Sequence changes in a minibinder for a DjlA N-terminal domain-containing protein

The target is a co-chaperone DjlA N-terminal domain-containing protein from Magnetospirillum.

Target sequence: MFTKEFSLEQRIAACKMCYRMIVADHRVRETEHEILDDIELLMGLRGRISREDLAIAPDLAVFDTDRSRVAVMLQLFAVAFADRQIHDDELEILRRYAHAFGLTAEKFEEIATWGRRHSVLFEQARDIINV

Starting binder: HLTEEEEEEIQEALESFSSFLEPAMNSLIAILRANQKRKEEGGEGDPEIIKVGKKVLKALRFAQFTFIVYYLN

Structure prediction before any mutation:
Amino acid sequence: MFTKEFSLEQRIAACKMCYRMIVADHRVRETEHEILDDIELLMGLRGRISREDLAIAPDLAVFDTDRSRVAVMLQLFAVAFADRQIHDDELEILRRYAHAFGLTAEKFEEIATWGRRHSVLFEQARDIINV
Amino acid sequence: HLTEEEEEEIQEALESFSSFLEPAMNSLIAILRANQKRKEEGGEGDPEIIKVGKKVLKALRFAQFTFIVYYLN
Repeated sequence: MFTKEFSLEQRIAACKMCYRMIVADHRVRETEHEILDDIELLMGLRGRISREDLAIAPDLAVFDTDRSRVAVMLQLFAVAFADRQIHDDELEILRRYAHAFGLTAEKFEEIATWGRRHSVLFEQARDIINV
Repeated sequence: HLTEEEEEEIQEALESFSSFLEPAMNSLIAILRANQKRKEEGGEGDPEIIKVGKKVLKALRFAQFTFIVYYLN
């Protein structure tokens, strides 16, 4: 790892950001619940954060370096593309986060392109499996 | 702003992960397609291939999440 792990406050904020993105279209699929559970587990918060806590607005100021801002944006795009194609509502939330972080439109599109590159492969496998 | 050094580190890490992920995904897809073709040609598909395929797909998704958290930040 070429940088430190997210702090506890950064991990909490990342989970809240993922949650807000997942619920944006008001149609949470079962795979999205599994993805959120995976993220909570990875962040060390499984069983330690309630649904009510996740709904509280994230503190974006905890991402105080450009590296941490890019890292959390990459995480959000990976989550958004894990299910299938990103919805317009999810993309709008991601644009708002990128704007709040001061990321250029070019950097935003680079991150999105990376996330989309792998989603085609996951979609192909899923279509064969019928997940 | 990211430094030039940070930008290079992130791009190298992303490409390194893609070099792992894409062959793994293509191998999984090839196995799944071969199973489906056997079923379509009147042979026996193997339902265990589908069951294992679901597990591998979830594991690769989790590997991507893990990579981002531990190797980019």

All structures and binding outcomes here are computational predictions, and none has been measured.

The first variant changes the binder's Gly53 to Arg and Phe65 to Tyr. Once both are in the sequence, predicted affinity falls far below that of the starting design, which remains the reference, the best design so far. Both positions lie in the second helix. Gly53 only grazes target Ile129, while Phe65 sits among target Ile35, Asp38, Ile39, Ala78, Val79 and Ala82. The variant cannot be placed reliably on the target. Burying a hydroxyl in that mostly nonpolar pocket could be costly, but so could replacing glycine with a bulky, charged residue.

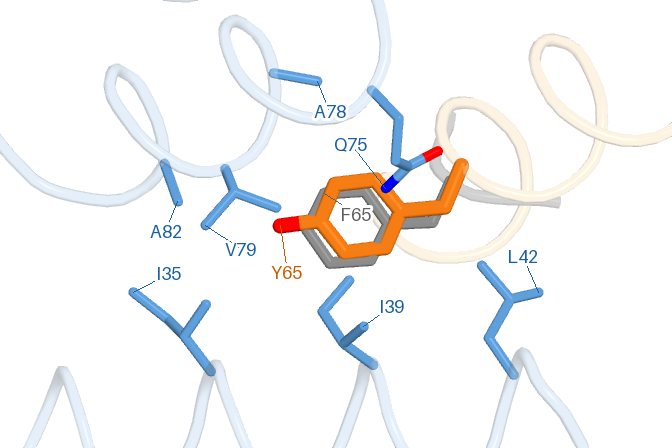
Phe65 to Tyr near target Ile35, Ile39, Ala78, Val79 and Ala82, with the old side chain gray, the new one orange and target residues blue. Here and below, any dashes link polar atoms that lie close in one sampled model; some don't hold up in repeat predictions, and the text doesn't count them.

With Glu6 to Lys and Lys54 to Met, the binder's modelled hold on the target loosens, and the reference stands. Glu6, in the first helix, forms a salt bridge with target Arg67, whereas Lys6 lies against target Val70. The binder's N-terminus also loses its hydrogen bond from His1 to target Asp66. Position 54 meets target Ile129 either way, so the charge reversal is the likelier cause.

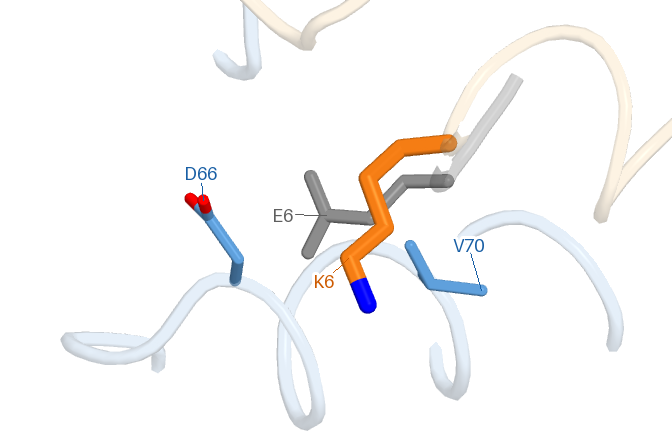
Glu6 to Lys near target Asp66 and Val70, with the old binder laid onto the new pose.

Lys58 to Arg, in the second helix, is expected to improve binding, and this variant becomes the reference. Lys58 pairs with target Glu34. Arg58 rests against Glu34 and forms a salt bridge with target Asp38, while the binder's Arg61 picks up the bridge to Glu34. The longer reach and broad charged group of arginine probably suit this acidic patch.

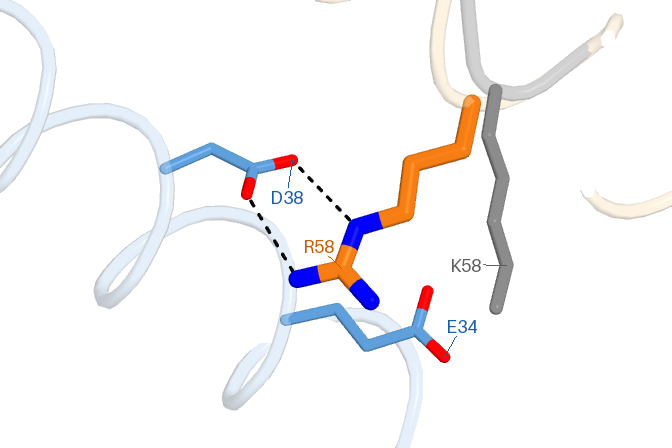
Lys58 to Arg beside target Glu34 and Asp38.

Against the reference, Phe62 to Met likely ties on predicted binding and is not kept. Methionine preserves the ring's contacts with target Asp38 and Leu42 but gives up Leu41, and the binder's Arg58 gains a salt bridge to target Glu34. An aromatic ring appears unnecessary here.

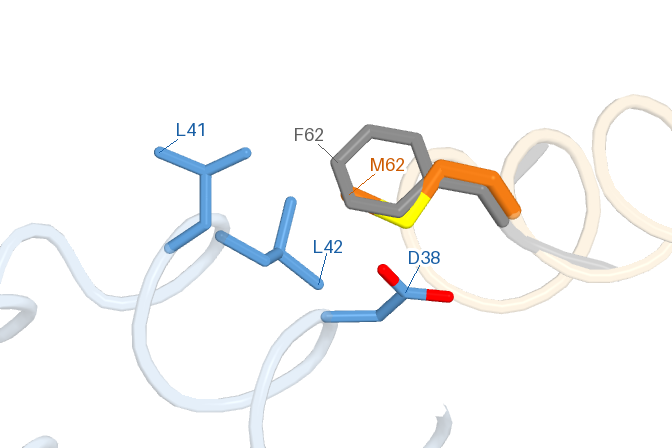
Phe62 to Met near target Asp38, Leu41 and Leu42.

Lys54 to Asp together with Leu72 to Phe may render the binder less potent at binding, by prediction, so both are dropped. Asp54 still touches target Ile129. In the C-terminal tail, Leu72 contacts target Leu74 and makes a backbone hydrogen bond to target Arg67. Phe72 loses that bond and spreads onto Arg67 and Val70 of the target, which the binder's Leu2 leaves. The ring may crowd the N-terminus, though a cost from Asp54 cannot be excluded.

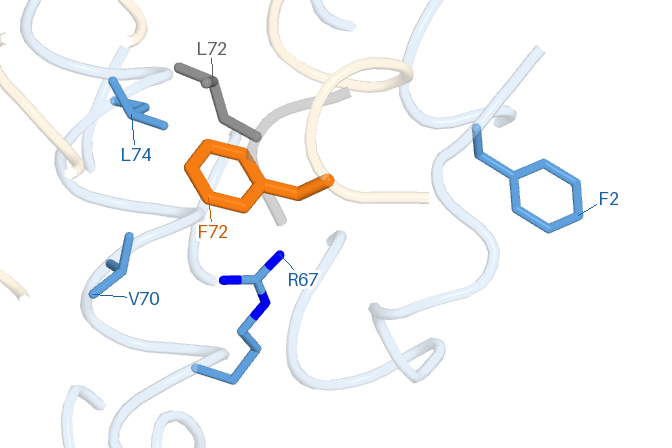
Leu72 to Phe among target Phe2, Arg67, Val70 and Leu74.

Once Leu28 to Ala and Phe65 to Arg are in place, computed affinity is much lower, and the reference is retained. Leu28 has only a faint contact with target Ala125, which alanine loses. Arg65 forms a salt bridge with target Asp38 but abandons the pocket lined by target Ile35, Ile39, Gln75, Ala78 and Val79. An ion pair seems a poor exchange for a buried ring.

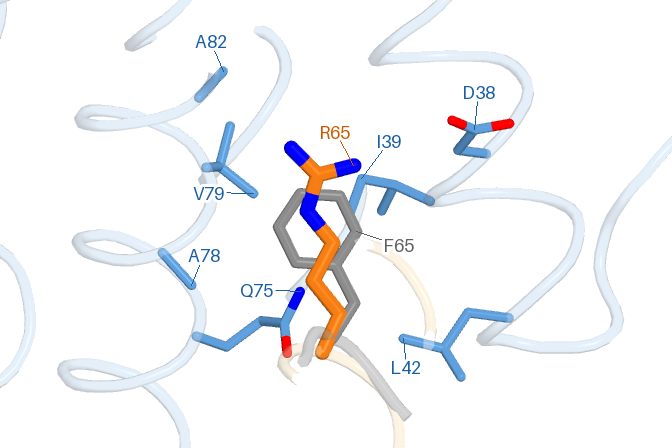
Phe65 to Arg near target Asp38, Ile39, Gln75, Ala78 and Val79.

With Leu2 to Phe and Phe65 to Asp, the predicted hold loosens sharply, and neither change stays. Phe2 in the binder keeps target Asp66 and Val70 and trades Arg67 for Lys107. Asp65 hydrogen bonds to target Gln75 but reaches none of the nonpolar pocket residues. A short, charged side chain probably leaves the pocket unfilled, though its effect is not separated from that of position 2.

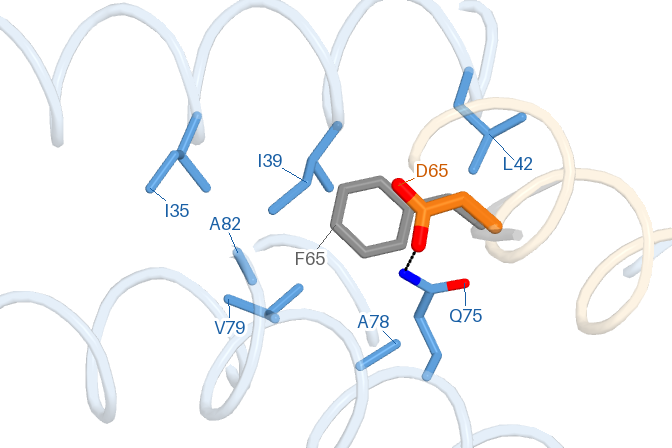
Phe65 to Asp near target Ile35, Ile39, Gln75, Ala78 and Val79.

Combining Ala13 to Arg, Leu14 to Ile and Leu57 to Gln is expected to weaken binding, so the reference holds. Arg13 adds a contact with target Phe2, and Ile14 meets target Trp114 as leucine does. Leu57 lies against target Phe122, Ala125 and Arg126. Gln57 loses the latter two, touches target Ile129 and hydrogen bonds to the Phe122 backbone. A polar amide on this largely hydrophobic surface is a plausible cause, but any of the three changes could contribute.

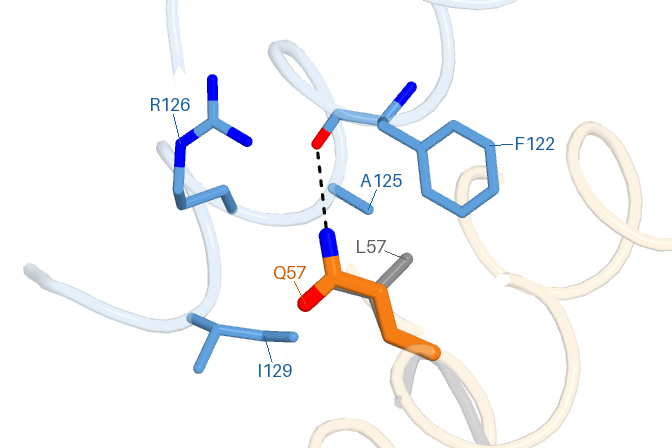
Leu57 to Gln near target Phe122, Ala125, Arg126 and Ile129.

Against the reference, Val69 to Ile likely ties in modelled binding and is set aside. Near the end of the second helix, both side chains contact target Leu42 and Met43, and isoleucine also reaches target Gln75. The extra carbon seems to fit without adding much.

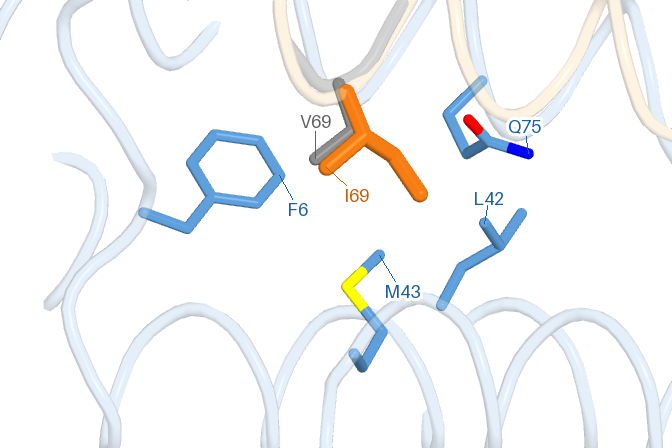
Val69 to Ile near target Phe6, Leu42, Met43 and Gln75.

Met25 to Val may make the binder less potent in predicted binding, and methionine stays. Both residues meet target Leu121 and Phe122 from the first helix, so the contacts do not explain the loss. Valine is shorter and less suited to helices, and either property could matter.

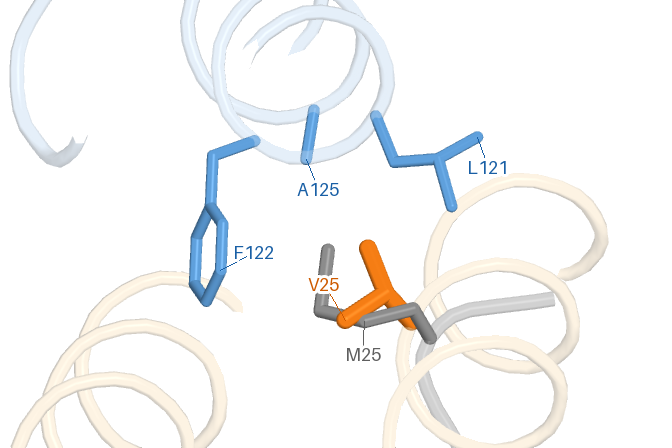
Met25 to Val near target Leu121, Phe122 and Ala125.

Once Glu9 to Asp and Arg58 to Leu are introduced, predicted affinity drops steeply, and both are discarded. The shorter Asp9 hardly reaches target Arg67, with which Glu9 forms a salt bridge. Leu58 makes no lasting contact in place of the bridge from Arg58 to target Asp38, and the binder's Arg61 loses its bridge to target Glu34. Lost charge pairing at two separate sites probably accounts for the drop.

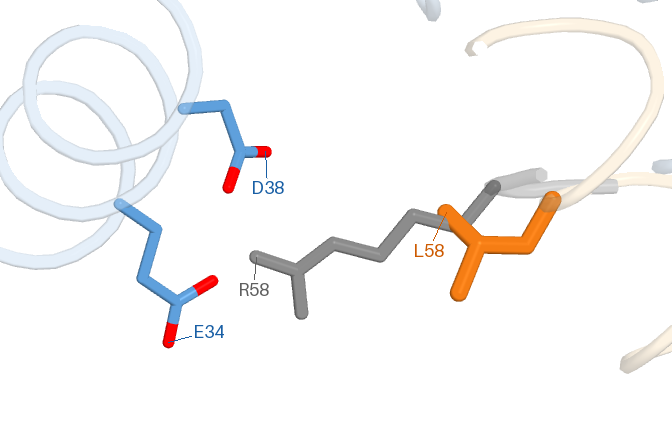
Arg58 to Leu near target Glu34 and Asp38.

With Ile10 to Met and Leu14 to Met, the modelled hold tightens, and the pair enters the reference. Ile10 only brushes target Arg67 and Val70, whereas Met10 settles onto Val70. Met14 keeps leucine's contact with target Trp114 and adds a backbone hydrogen bond to it, as well as contact with target Leu74. Further along the first helix, Phe17 gains target Trp114 and His118, and Ser18 hydrogen bonds to Trp114. The flexible methionines may seat this helix more closely, though their separate shares are unknown.

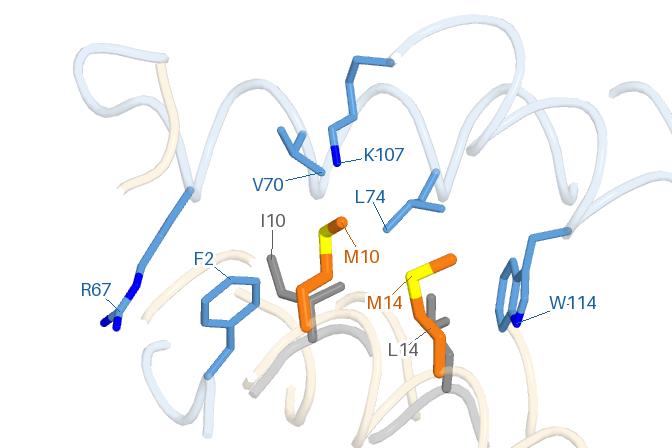
Ile10 to Met and Leu14 to Met near target Arg67, Val70, Leu74 and Trp114.

The binder's Tyr70 to Asn is expected to weaken binding and is not adopted. Tyrosine rests on target Glu5 and Leu42, while asparagine only skims target Phe2 and Lys4. The small amide probably cannot cover the surface that the ring does.

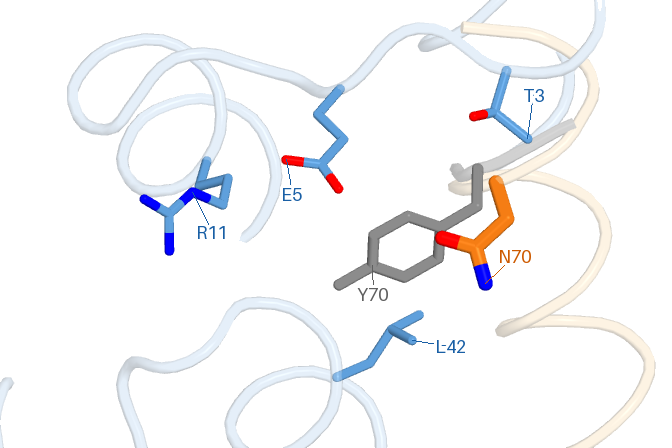
Tyr70 to Asn near target Thr3, Glu5, Arg11 and Leu42.

Against the reference, Gln64 to Met with Val69 to Ile likely loses by a wide margin on predicted binding, and neither is carried forward. Met64 adds target Ala82 and Phe122 to glutamine's contact with Ala78, but cannot make its hydrogen bond to target His118. Ile69 keeps target Leu42 and loses Phe6 and Met43. Since Ile69 alone is neutral in the earlier background, suspicion falls on the loss of glutamine.

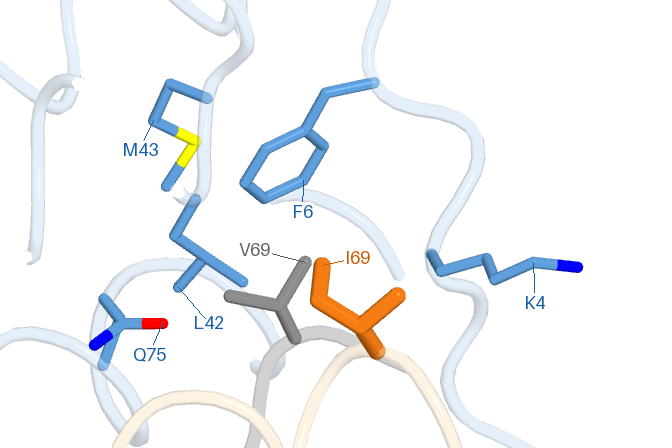
Val69 to Ile near target Lys4, Phe6, Leu42, Met43 and Gln75.

Phe65 to Trp, Val69 to Ile and Tyr70 to Asn together may leave the binder about equally potent in computed binding, so the reference is unchanged. Trp65 gains target Asp38, Leu42 and Ala82 while losing Ile35, Ala78 and a backbone hydrogen bond to Gln75. Ile69 keeps valine's contacts and adds a backbone-to-backbone hydrogen bond with target Phe6. Asn70 retains target Glu5 but not Leu42. Because Asn70 alone is unfavorable, the other two changes may be offsetting its cost.

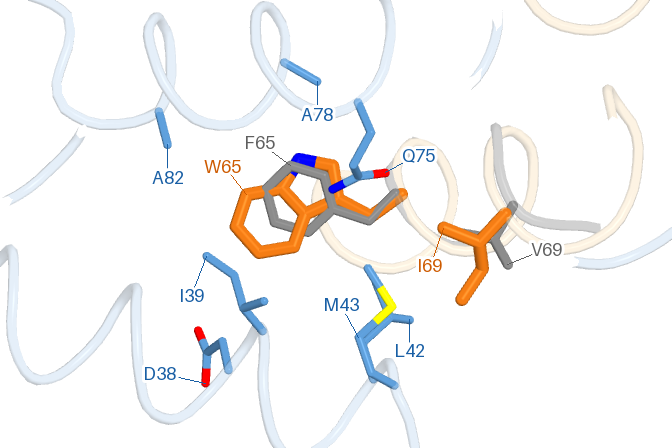
Phe65 to Trp and Val69 to Ile near target Asp38, Ile39, Leu42, Met43 and Ala82.

Once His1 to Ser, Phe65 to Trp and Val69 to Ile are in the sequence, predicted affinity is higher, and this becomes the reference. His1 only grazes target Asp66, whereas Ser1 makes a backbone hydrogen bond to it. Trp65 spans target Asp38, Ile39, Leu42, Ala78, Val79 and Ala82. Ile69 again bonds to the target Phe6 backbone, and the binder's Asn73 gains hydrogen bonds to target Glu5 and Gln10. Keeping Tyr70 may let the benefit of a fuller pocket and an anchored tail show, but Ser1 may also help.

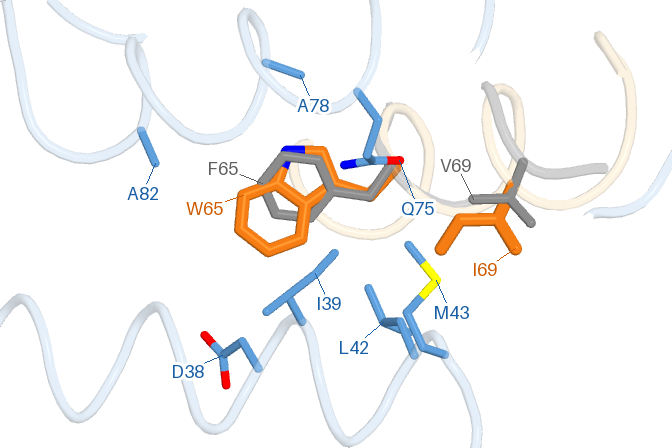
Phe65 to Trp and Val69 to Ile near target Asp38, Ile39, Leu42, Met43, Ala78 and Ala82.

With Asn26 to Arg, Gly42 to Ser and Thr66 to Gly in the binder, the predicted hold is essentially unchanged, and none is kept. Arg26 lies against target Leu121, which asparagine scarcely reaches. Position 42, in the loop between the helices, stays clear of the target, and Gly66 loses only a marginal contact with target Leu42. These positions appear peripheral.

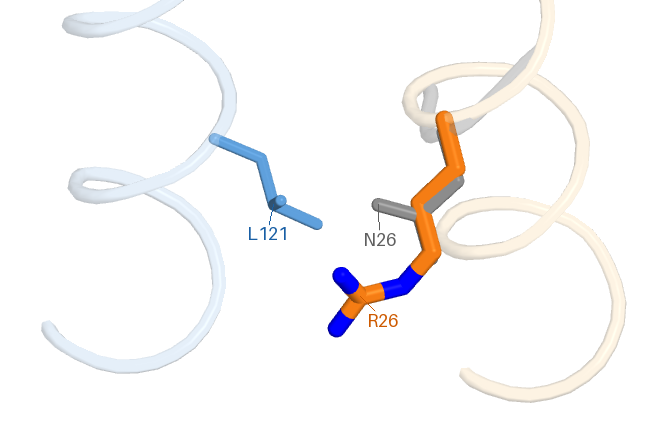
Asn26 to Arg beside target Leu121.

Leu32 to Met with Phe62 to Ile is expected to weaken binding greatly, and the reference stays. Met32 keeps leucine's contacts with target Ala125, Ile128 and Ile129. Ile62 retains target Asp38 but loses Leu42, and the binder's Trp65 loses target Ala78. Methionine at 62 keeps Leu42 and ties in an earlier variant, so isoleucine may lack the reach, although the contacts do not fully explain so large a loss.

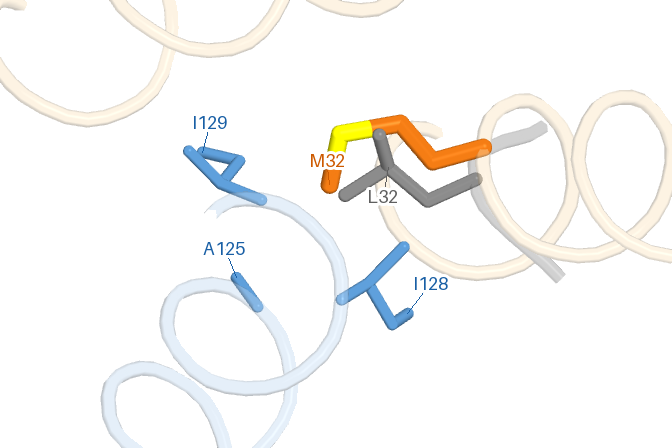
Leu32 to Met near target Ala125, Ile128 and Ile129.

The best design overall carries His1 to Ser, Ile10 to Met, Leu14 to Met, Lys58 to Arg, Phe65 to Trp and Val69 to Ile. It is predicted to bind far better than the starting design, with a confidently modelled interface.

Final binder: SLTEEEEEEMQEAMESFSSFLEPAMNSLIAILRANQKRKEEGGEGDPEIIKVGKKVLRALRFAQWTFIIYYLN

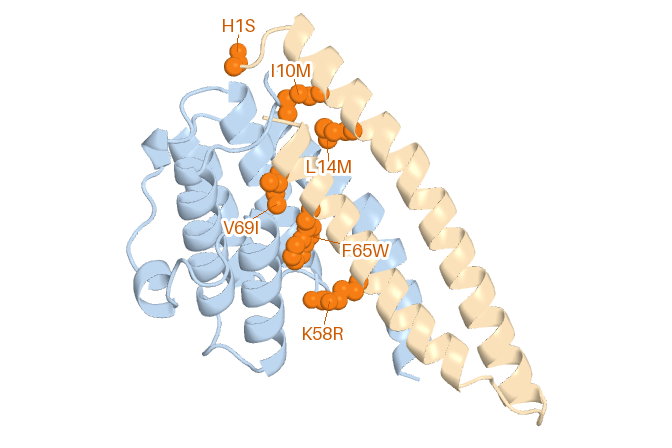
The whole final complex, with the target pale blue, the binder pale orange and side chains that differ from the start as orange spheres.

The predictions favor a large aromatic residue at binder position 65, in the pocket around target Ile39, Ala78 and Val79, with Trp accompanied by Ile69 and Tyr70. They favor methionines at 10 and 14 against target Val70, Leu74 and Trp114, Phe or Met at 62 against target Leu42, and nonpolar Met25, Leu32 and Leu57 along the target helix from Leu121 to Ile129. Around these, they favor arginines at 58 and 61 facing target Asp38, glutamates at 6 and 9 near target Arg67, and Gln64 for its hydrogen bond to target His118. The clearest things to avoid are Val at 25 and Asn at 70. On the less direct evidence of combined changes, the predictions also disfavor a charge at 65, a polar residue at 57, Ile at 62, Met at 64, and reversing, shortening or removing the side chains that form salt bridges.